# Reading a nanobody interface through its mutants

The target, a phage protein from Brachybacterium (possibly one domain of it): MSKKNNRKRYRLEEVRPAYEEAVGTEGGTVEFEGKNEKVYTFPHPLFMNDEQQEAMDDASSKYEICEVLLGDQYEEFVADGNSLDDLGMLFGVISRESQEKAQKVRLTRH

The starting binder, a 117-residue nanobody: QVQLVESGGGLVQPGGSLRLSCAASRSLNSLDRVGWYRQAPGKERESVASHPLPLITKYADSVKGRFTISRDNAKNTVYLQMNSLKPEDTAVYYCTTLDIPKLRRSWGQGTQVTVSS

Co-folded model of the target and the binder:
Amino acid sequence: MSKKNNRKRYRLEEVRPAYEEAVGTEGGTVEFEGKNEKVYTFPHPLFMNDEQQEAMDDASSKYEICEVLLGDQYEEFVADGNSLDDLGMLFGVISRESQEKAQKVRLTRH
Amino acid sequence: QVQLVESGGGLVQPGGSLRLSCAASRSLNSLDRVGWYRQAPGKERESVASHPLPLITKYADSVKGRFTISRDNAKNTVYLQMNSLKPEDTAVYYCTTLDIPKLRRSWGQGTQVTVSS
């Protein structure tokens, strides 16, 4: 039997599922309930794609930031009287909790 | 409002290195999406490096491999290590951060970096 395979390694395909499980996201989004029990989503902070990351980096006001988070949902969210400040608080909580949970992720070396 | 104060700029020869610092007036643990932008005369301000999430860093293609953003939360400071500097890196460099939950971006006053023979 060859000794060539004694070196342990990580599997890249296990990384994303481990983080998704740790932070409790499905499909890289966060669902939340607004007024009138309407459900909205925003991208989970750990799973924003490159375009979303760039848009967040370019945003200067809370309006621009919330447009990035909500996309096509923005006008309905605002028209229903939901608070952009409350959305910011929620995004902040999710971001900090996810950082703490992500720090505890452990991967298997094979 | 968070106040940001940059330091570490100056005149350097091509190929040289500089380390920029950005001191924040409030705990970095309550701040998110720290980053560095630069603006050369007559040009639009551009993102250079950002730390959009604690586990993720992003860099402009023009600085990738040469610049490194980092943060020291105990010192409330964000850093930009700039290596292999080129004349094209000449600009005023600005530190920025997003104040959550206020969803307001704050900017420093800038520090001049000049790369010239």

The target site is mostly helical. It includes hydrophobic residues such as Met56, Ile65 and Phe91, charged ones such as Asp57 and Arg96, and loop segments at Pro45–Met48 and Ala59–Ser61.

All structures and effects on binding are computed, not measured. Numbering runs sequentially along each chain rather than following an antibody scheme. Mutations always refer to the binder, and each mutant is built from and compared with the best design so far. That is initially the starting nanobody, which has no reliably modelled pose.

## D32R/L55Y

Problem: What follows from D32R in CDR1 and L55Y in CDR2?

Solution: Predicted affinity decreases, so the starting design stays. The pair reverses a charge and adds an aromatic ring, but neither design docks reliably enough for contacts to explain the result.

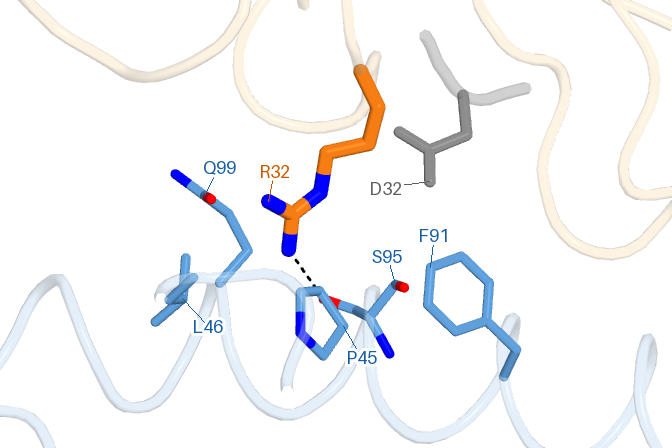
D32R near target Pro45, Leu46 and Phe91, with the old side chain gray, the new one orange and target residues blue. Only one of the repeated predictions is pictured each time, with dashes for its possible hydrogen bonds; some don't hold up in repeat predictions, and the text doesn't count them.

## L98R/R105K

Problem: How does CDR3 respond to L98R/R105K?

Solution: The mutant is dropped because predicted affinity decreases. It replaces a hydrophobic side chain with a charge and exchanges one basic group for another. With no settled pose, the cause is unclear.

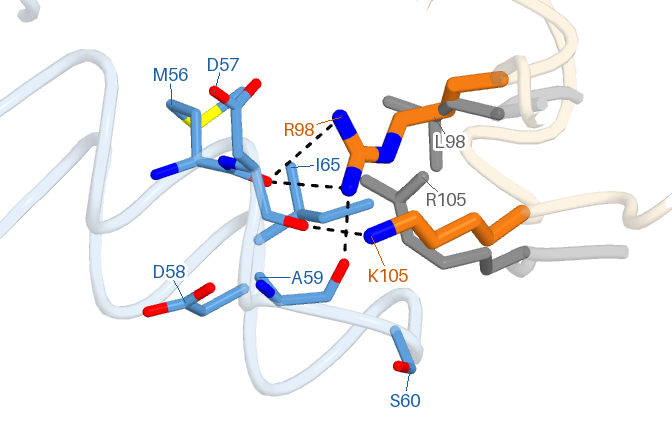
L98R/R105K with target Met56, Asp57, Ala59 and Ile65.

## D32K/L55M

Problem: What does D32K in CDR1 do together with L55M in CDR2?

Solution: Predicted affinity decreases, and the start is retained. Both mutants that put a positive charge at binder position 32 have fared worse, but each also changes position 55, and neither yields dependable contacts.

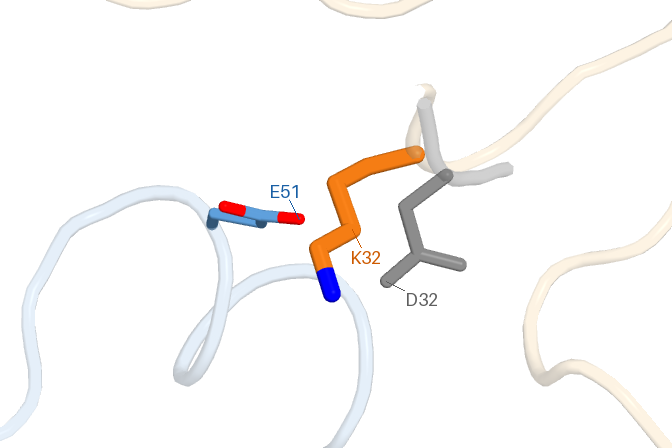
D32K near target Glu51, with the old binder laid onto the new pose.

## K58R/I100M

Problem: What is the effect of K58R in CDR2 with I100M in CDR3?

Solution: Predicted affinity increases, making this the best design so far. A well-defined pose appears. Binder Arg58 forms a salt bridge and a backbone hydrogen bond with target Asp50 and lies against Gln53. Binder Met100 nestles against target Met56, Ile65 and Phe91.

Arginine offers more hydrogen-bonding options than lysine, and unbranched methionine may fit the hydrophobic patch better than isoleucine. Either mutation, or both, could be responsible.

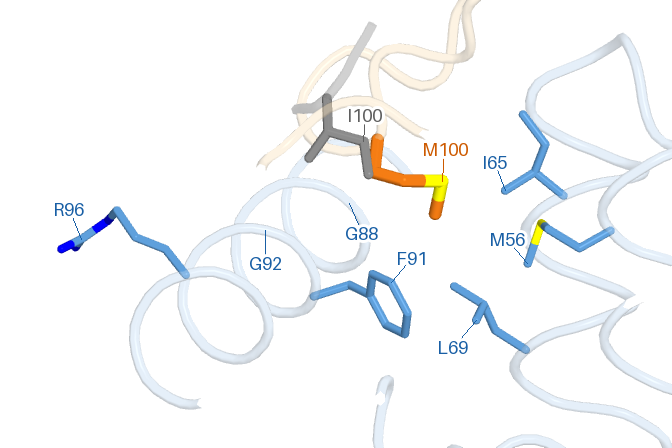
I100M with target Met56, Ile65 and Phe91.

## L53K/L103E

Problem: What happens with L53K in CDR2 and L103E in CDR3?

Solution: Predicted affinity decreases sharply, and both leucines stay. Binder Leu53 rests on target Pro45, Leu46 and Gln99, while binder Leu103 sits among target Lys62, Ile65, Cys66, Leu84 and Gly88. The mutant has no stable placement, plausibly because charges are costly to bury on these largely nonpolar surfaces.

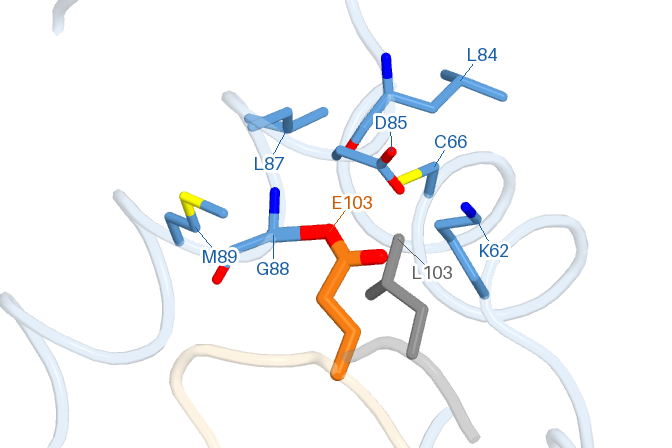
L103E with target Lys62, Cys66, Leu84 and Gly88.

## R58M/L103D

Problem: How does R58M in CDR2 combine with L103D in CDR3?

Solution: A large decrease in predicted affinity rules the pair out. The pose becomes uncertain. Methionine cannot reproduce binder Arg58's salt bridge to target Asp50, and aspartate puts a charge where Leu103 made hydrophobic contacts. Either loss could matter.

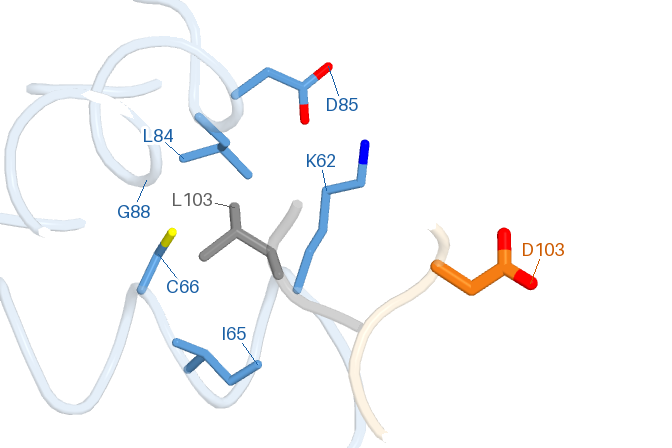
L103D with target Lys62, Ile65 and Leu84, the mutant laid onto the earlier design's pose.

## L98M/P101I

Problem: What do L98M and P101I do in CDR3?

Solution: Predicted affinity decreases, so neither is kept. Binder Met98 touches target Met56 and Ile65, as leucine did. Binder Ile101 leans on target Met89 and Gly92, which proline only grazed, but binder Met100 loses target Ile65. Removing proline may loosen the loop, though the contacts do not settle this.

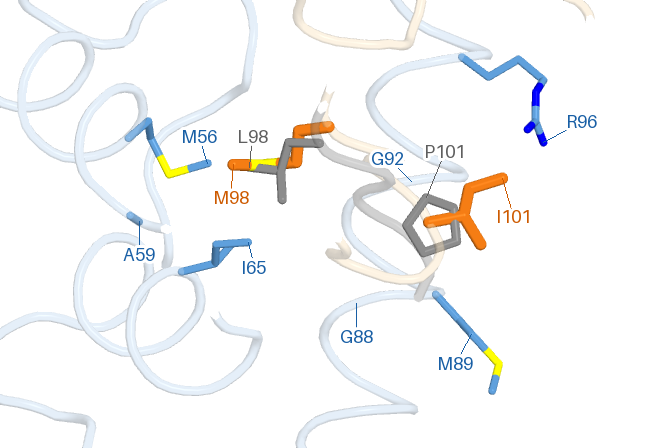
L98M/P101I with target Met56, Ile65, Met89 and Gly92.

## S30K/L98F

Problem: How does the binder fare with S30K in CDR1 and L98F in CDR3?

Solution: Predicted affinity decreases steeply, and the mutant is discarded. No reliable pose remains. Binder Ser30 has no lasting contact, whereas Leu98 fits against target Met56 and Ile65. A rigid ring may crowd that spot, although the added lysine could also contribute.

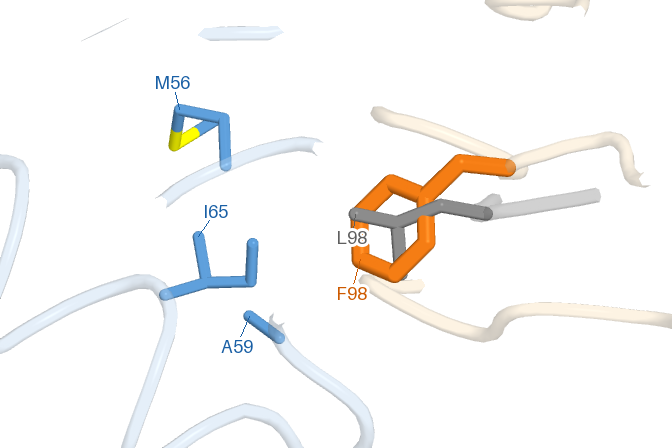
L98F with target Met56, Ala59 and Ile65.

## I56N

Problem: What does I56N do in CDR2?

Solution: Predicted affinity increases, and I56N is carried forward. Binder Ile56 touched target Leu46, yet asparagine makes no persistent contact in this model, so the benefit seems indirect.

Binder Pro54 now meets target Leu46, while binder Ser30 gains a backbone hydrogen bond and Asp32 a salt bridge, both to target Arg96. These may outweigh the packing lost by binder Leu31, Leu53 and Met100.

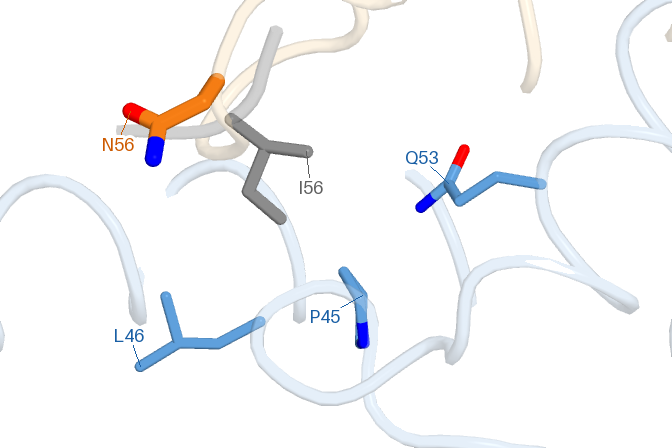
I56N with target Pro45, Leu46 and Gln53.

## P52G/R58A

Problem: What comes of P52G/R58A in CDR2?

Solution: Both mutations are rejected, as predicted affinity decreases greatly. The docking becomes unreliable. Binder Arg58, now bridging to target Asp57 while still bonding to the Asp50 backbone, has contacts that alanine cannot supply. Binder Pro52 only brushes target Gln53, but glycine may make the loop too flexible.

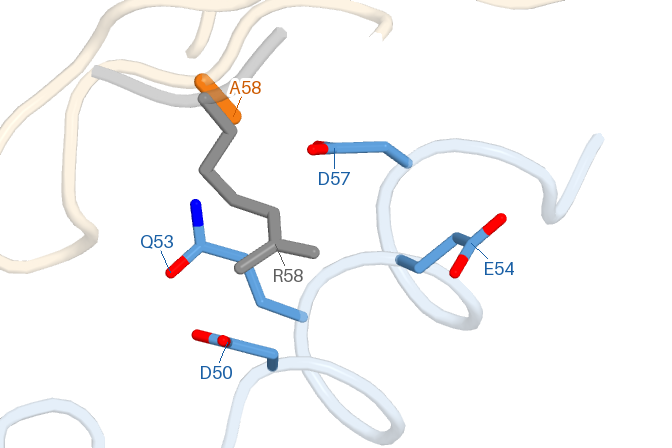
R58A with target Asp50, Gln53, Glu54 and Asp57.

## L55I/R58K

Problem: How does CDR2 respond to L55I/R58K?

Solution: Predicted affinity decreases sharply, leaving the best design so far unchanged. Binder Ile55 keeps leucine's contact with target Leu46 and adds Tyr19. Binder Lys58, however, only skims target Asp50, Gln53 and Glu54, without the Asp57 salt bridge. CDR1 also loses its bonds to target Arg96.

Positive charge alone seems insufficient at position 58, though L55I may share the blame.

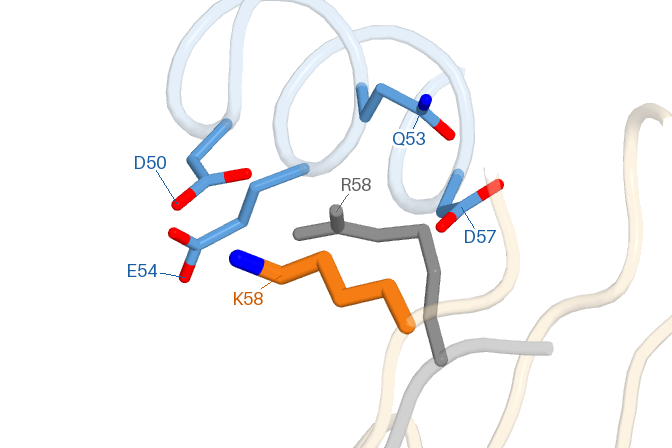
R58K with target Asp50, Gln53, Glu54 and Asp57.

## R105L

Problem: What is the effect of R105L in CDR3?

Solution: This single mutation brings a large decrease in predicted affinity and is not kept. Binder Arg105 hydrogen-bonds to the backbone of target Met56 and Ala59. Leucine instead lies against target Ser60, Ser61 and Ile65, and nearby contacts rearrange. The exposed backbone carbonyls probably need a hydrogen-bond donor that packing cannot replace.

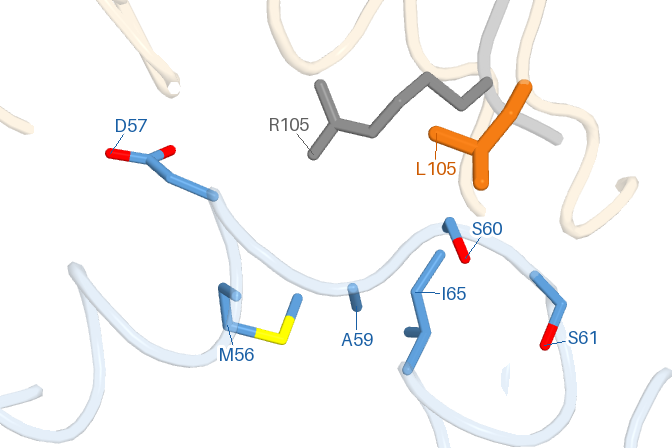
R105L with target Met56, Ala59, Ser60 and Ile65.

## L55R

Problem: What does L55R do in CDR2?

Solution: Predicted affinity is essentially unchanged, so leucine stays. Binder Arg55 preserves the packing against target Leu46 and adds a hydrogen bond to its backbone. That bond may merely repay the cost of pulling arginine away from water.

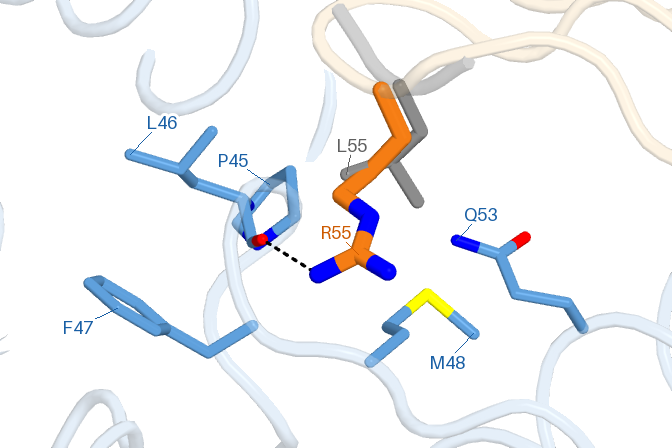
L55R with target Pro45, Leu46 and Phe47.

## L55H

Problem: How does L55H in CDR2 fare?

Solution: Predicted affinity holds about level, and the mutation is not adopted. Binder His55 still touches target Leu46 and hydrogen-bonds to Gln53 and the Pro45 backbone. Binder Met100 regains target Met56, but Ser30 and Asp32 lose target Arg96. The gains and losses appear to cancel.

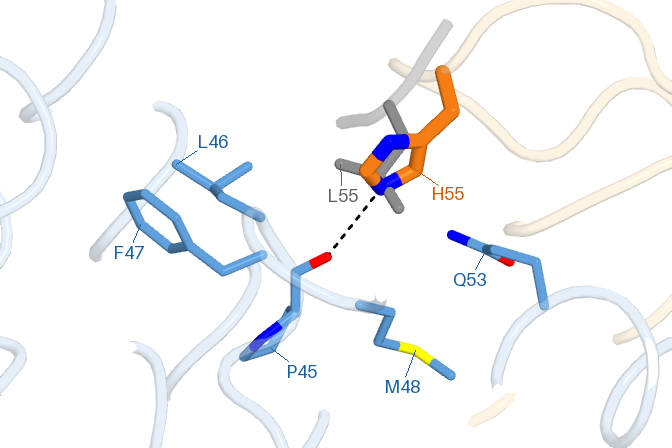
L55H with target Pro45, Leu46 and Gln53.

## S30D/D32Y

Problem: What follows from S30D/D32Y in CDR1?

Solution: Predicted affinity increases, and this becomes the best design so far. Binder Asp30, whose predecessor bonded to target Arg96 through the backbone, takes over the salt bridge from position 32. Binder Tyr32 settles against target Pro45, Met48, Met56 and Phe91 and hydrogen-bonds to the Pro45 backbone. Binder Leu31 gains a backbone bond to target Gln99.

The mutations look complementary, one preserving the charge pair while the other fills a hydrophobic pocket, but neither is tested alone.

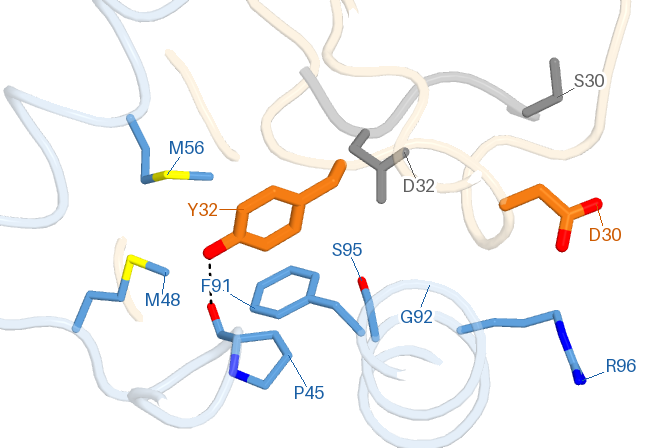
S30D/D32Y with target Pro45, Met48, Phe91 and Arg96.

## Y32K/L55F

Problem: What happens with Y32K in CDR1 and L55F in CDR2?

Solution: Predicted affinity decreases drastically, and the pair is dropped. The model no longer places the binder with confidence. Lysine removes binder Tyr32's ring and brings a positive charge near target Arg96, the likelier cause. Phenylalanine might also disturb binder Leu55's fit against target Tyr19, Leu46 and Phe47.

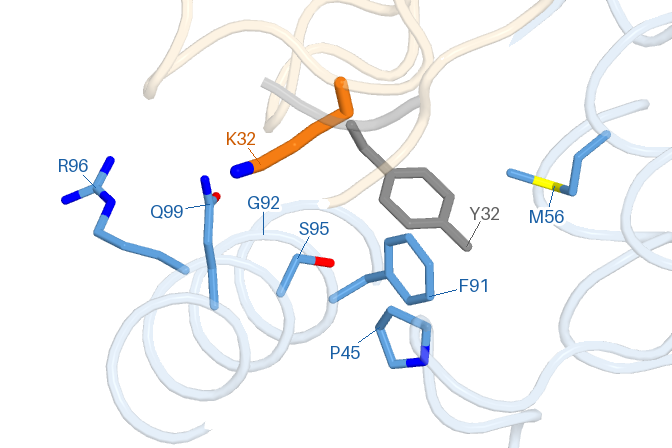
Y32K with target Pro45, Met56, Phe91 and Arg96.

## L103Y

Problem: What is the effect of L103Y in CDR3?

Solution: Predicted affinity decreases, so leucine is retained. Binder Tyr103 touches the same target residues and hydrogen-bonds to the Leu84 and Gly88 backbone, but loses leucine's main-chain bond with target Lys62.

Although binder Arg33 gains contacts, Asp30, Leu31 and Tyr32 lose their polar links to target Arg96, Gln99 and Pro45. The larger ring may shift the whole binder.

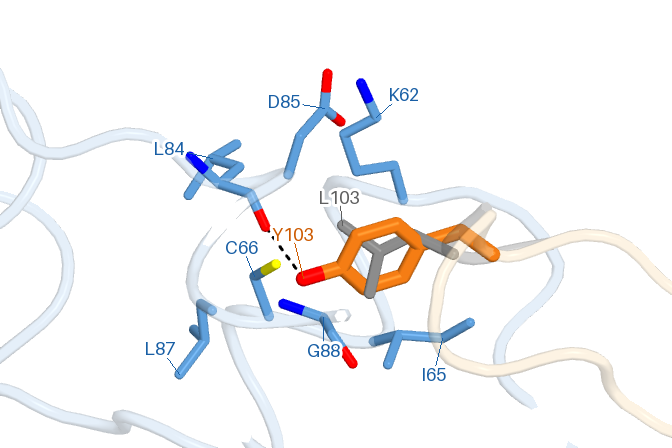
L103Y with target Lys62, Ile65, Leu84 and Gly88.

## L103Y/R104E

Problem: How does L103Y behave alongside R104E in CDR3?

Solution: Here too predicted affinity decreases, and neither mutation is kept. Binder Tyr103 makes the same exchange of hydrogen bonds. Binder Arg104 only grazed target Ser60 and Ile65, and glutamate has no regular partner. Binder Tyr32 loses target Met48, and binder Arg105 its main-chain bond with target Ser60. Since L103Y is unfavorable alone, R104E's own effect is unclear.

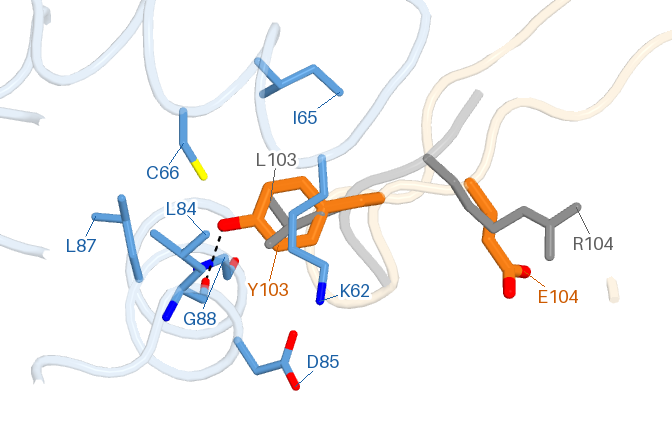
L103Y/R104E with target Lys62, Ile65, Leu84 and Gly88.

## The resulting design

The best design overall carries S30D/D32Y/I56N/K58R/I100M: QVQLVESGGGLVQPGGSLRLSCAASRSLNDLYRVGWYRQAPGKERESVASHPLPLNTRYADSVKGRFTISRDNAKNTVYLQMNSLKPEDTAVYYCTTLDMPKLRRSWGQGTQVTVSS

Its predicted affinity is far higher than that of the start, and its interface is confidently modelled. Binder Asn56 now hydrogen-bonds to the backbone of target Leu46, Phe47 and Met48. The nanobody framework also takes part, with Tyr37 bonding to target Asp57 and Asp58, Arg71 to Gln99, and Asn73 to Gln103.

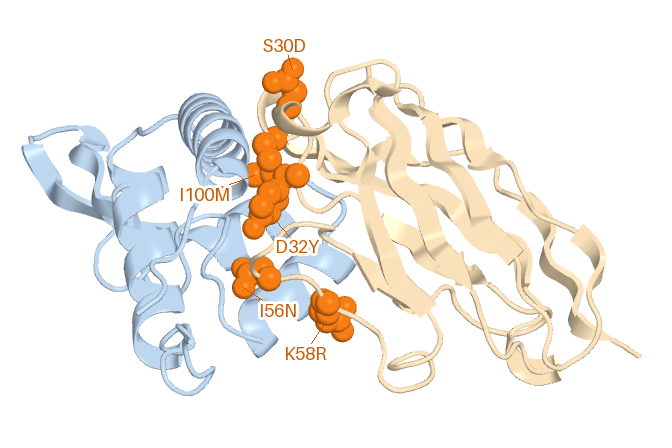
The whole final complex, with the target pale blue, the binder pale orange and side chains that differ from the start as orange spheres.

## What this target wants from a binder

The predictions favor well-fitted hydrophobic side chains against the target's helices. Binder Leu98 and Met100 cover the patch around target Met56 and Ile65, and Leu103 sits by target Cys66 and Leu84. Tyr32 adds a ring and a hydroxyl between target Pro45 and Phe91.

Around this core, they favor arginine at binder position 105 for the backbone of target Met56 to Ala59, arginine at 58 for target Asp57, and an acidic CDR1 residue for target Arg96. Asparagine is preferred to isoleucine at binder position 56, while position 55 tolerates leucine, arginine or histidine.

The clearest changes to avoid, each predicted to weaken binding alone, are leucine at 105 and tyrosine at 103. Paired mutants also argue, less directly, against charge at 53, 98 or 103, a basic residue at 32, a ring at 98, and replacing Arg58 or the prolines at 52 and 101. Across these models, a new contact is worth little if it costs established ones elsewhere.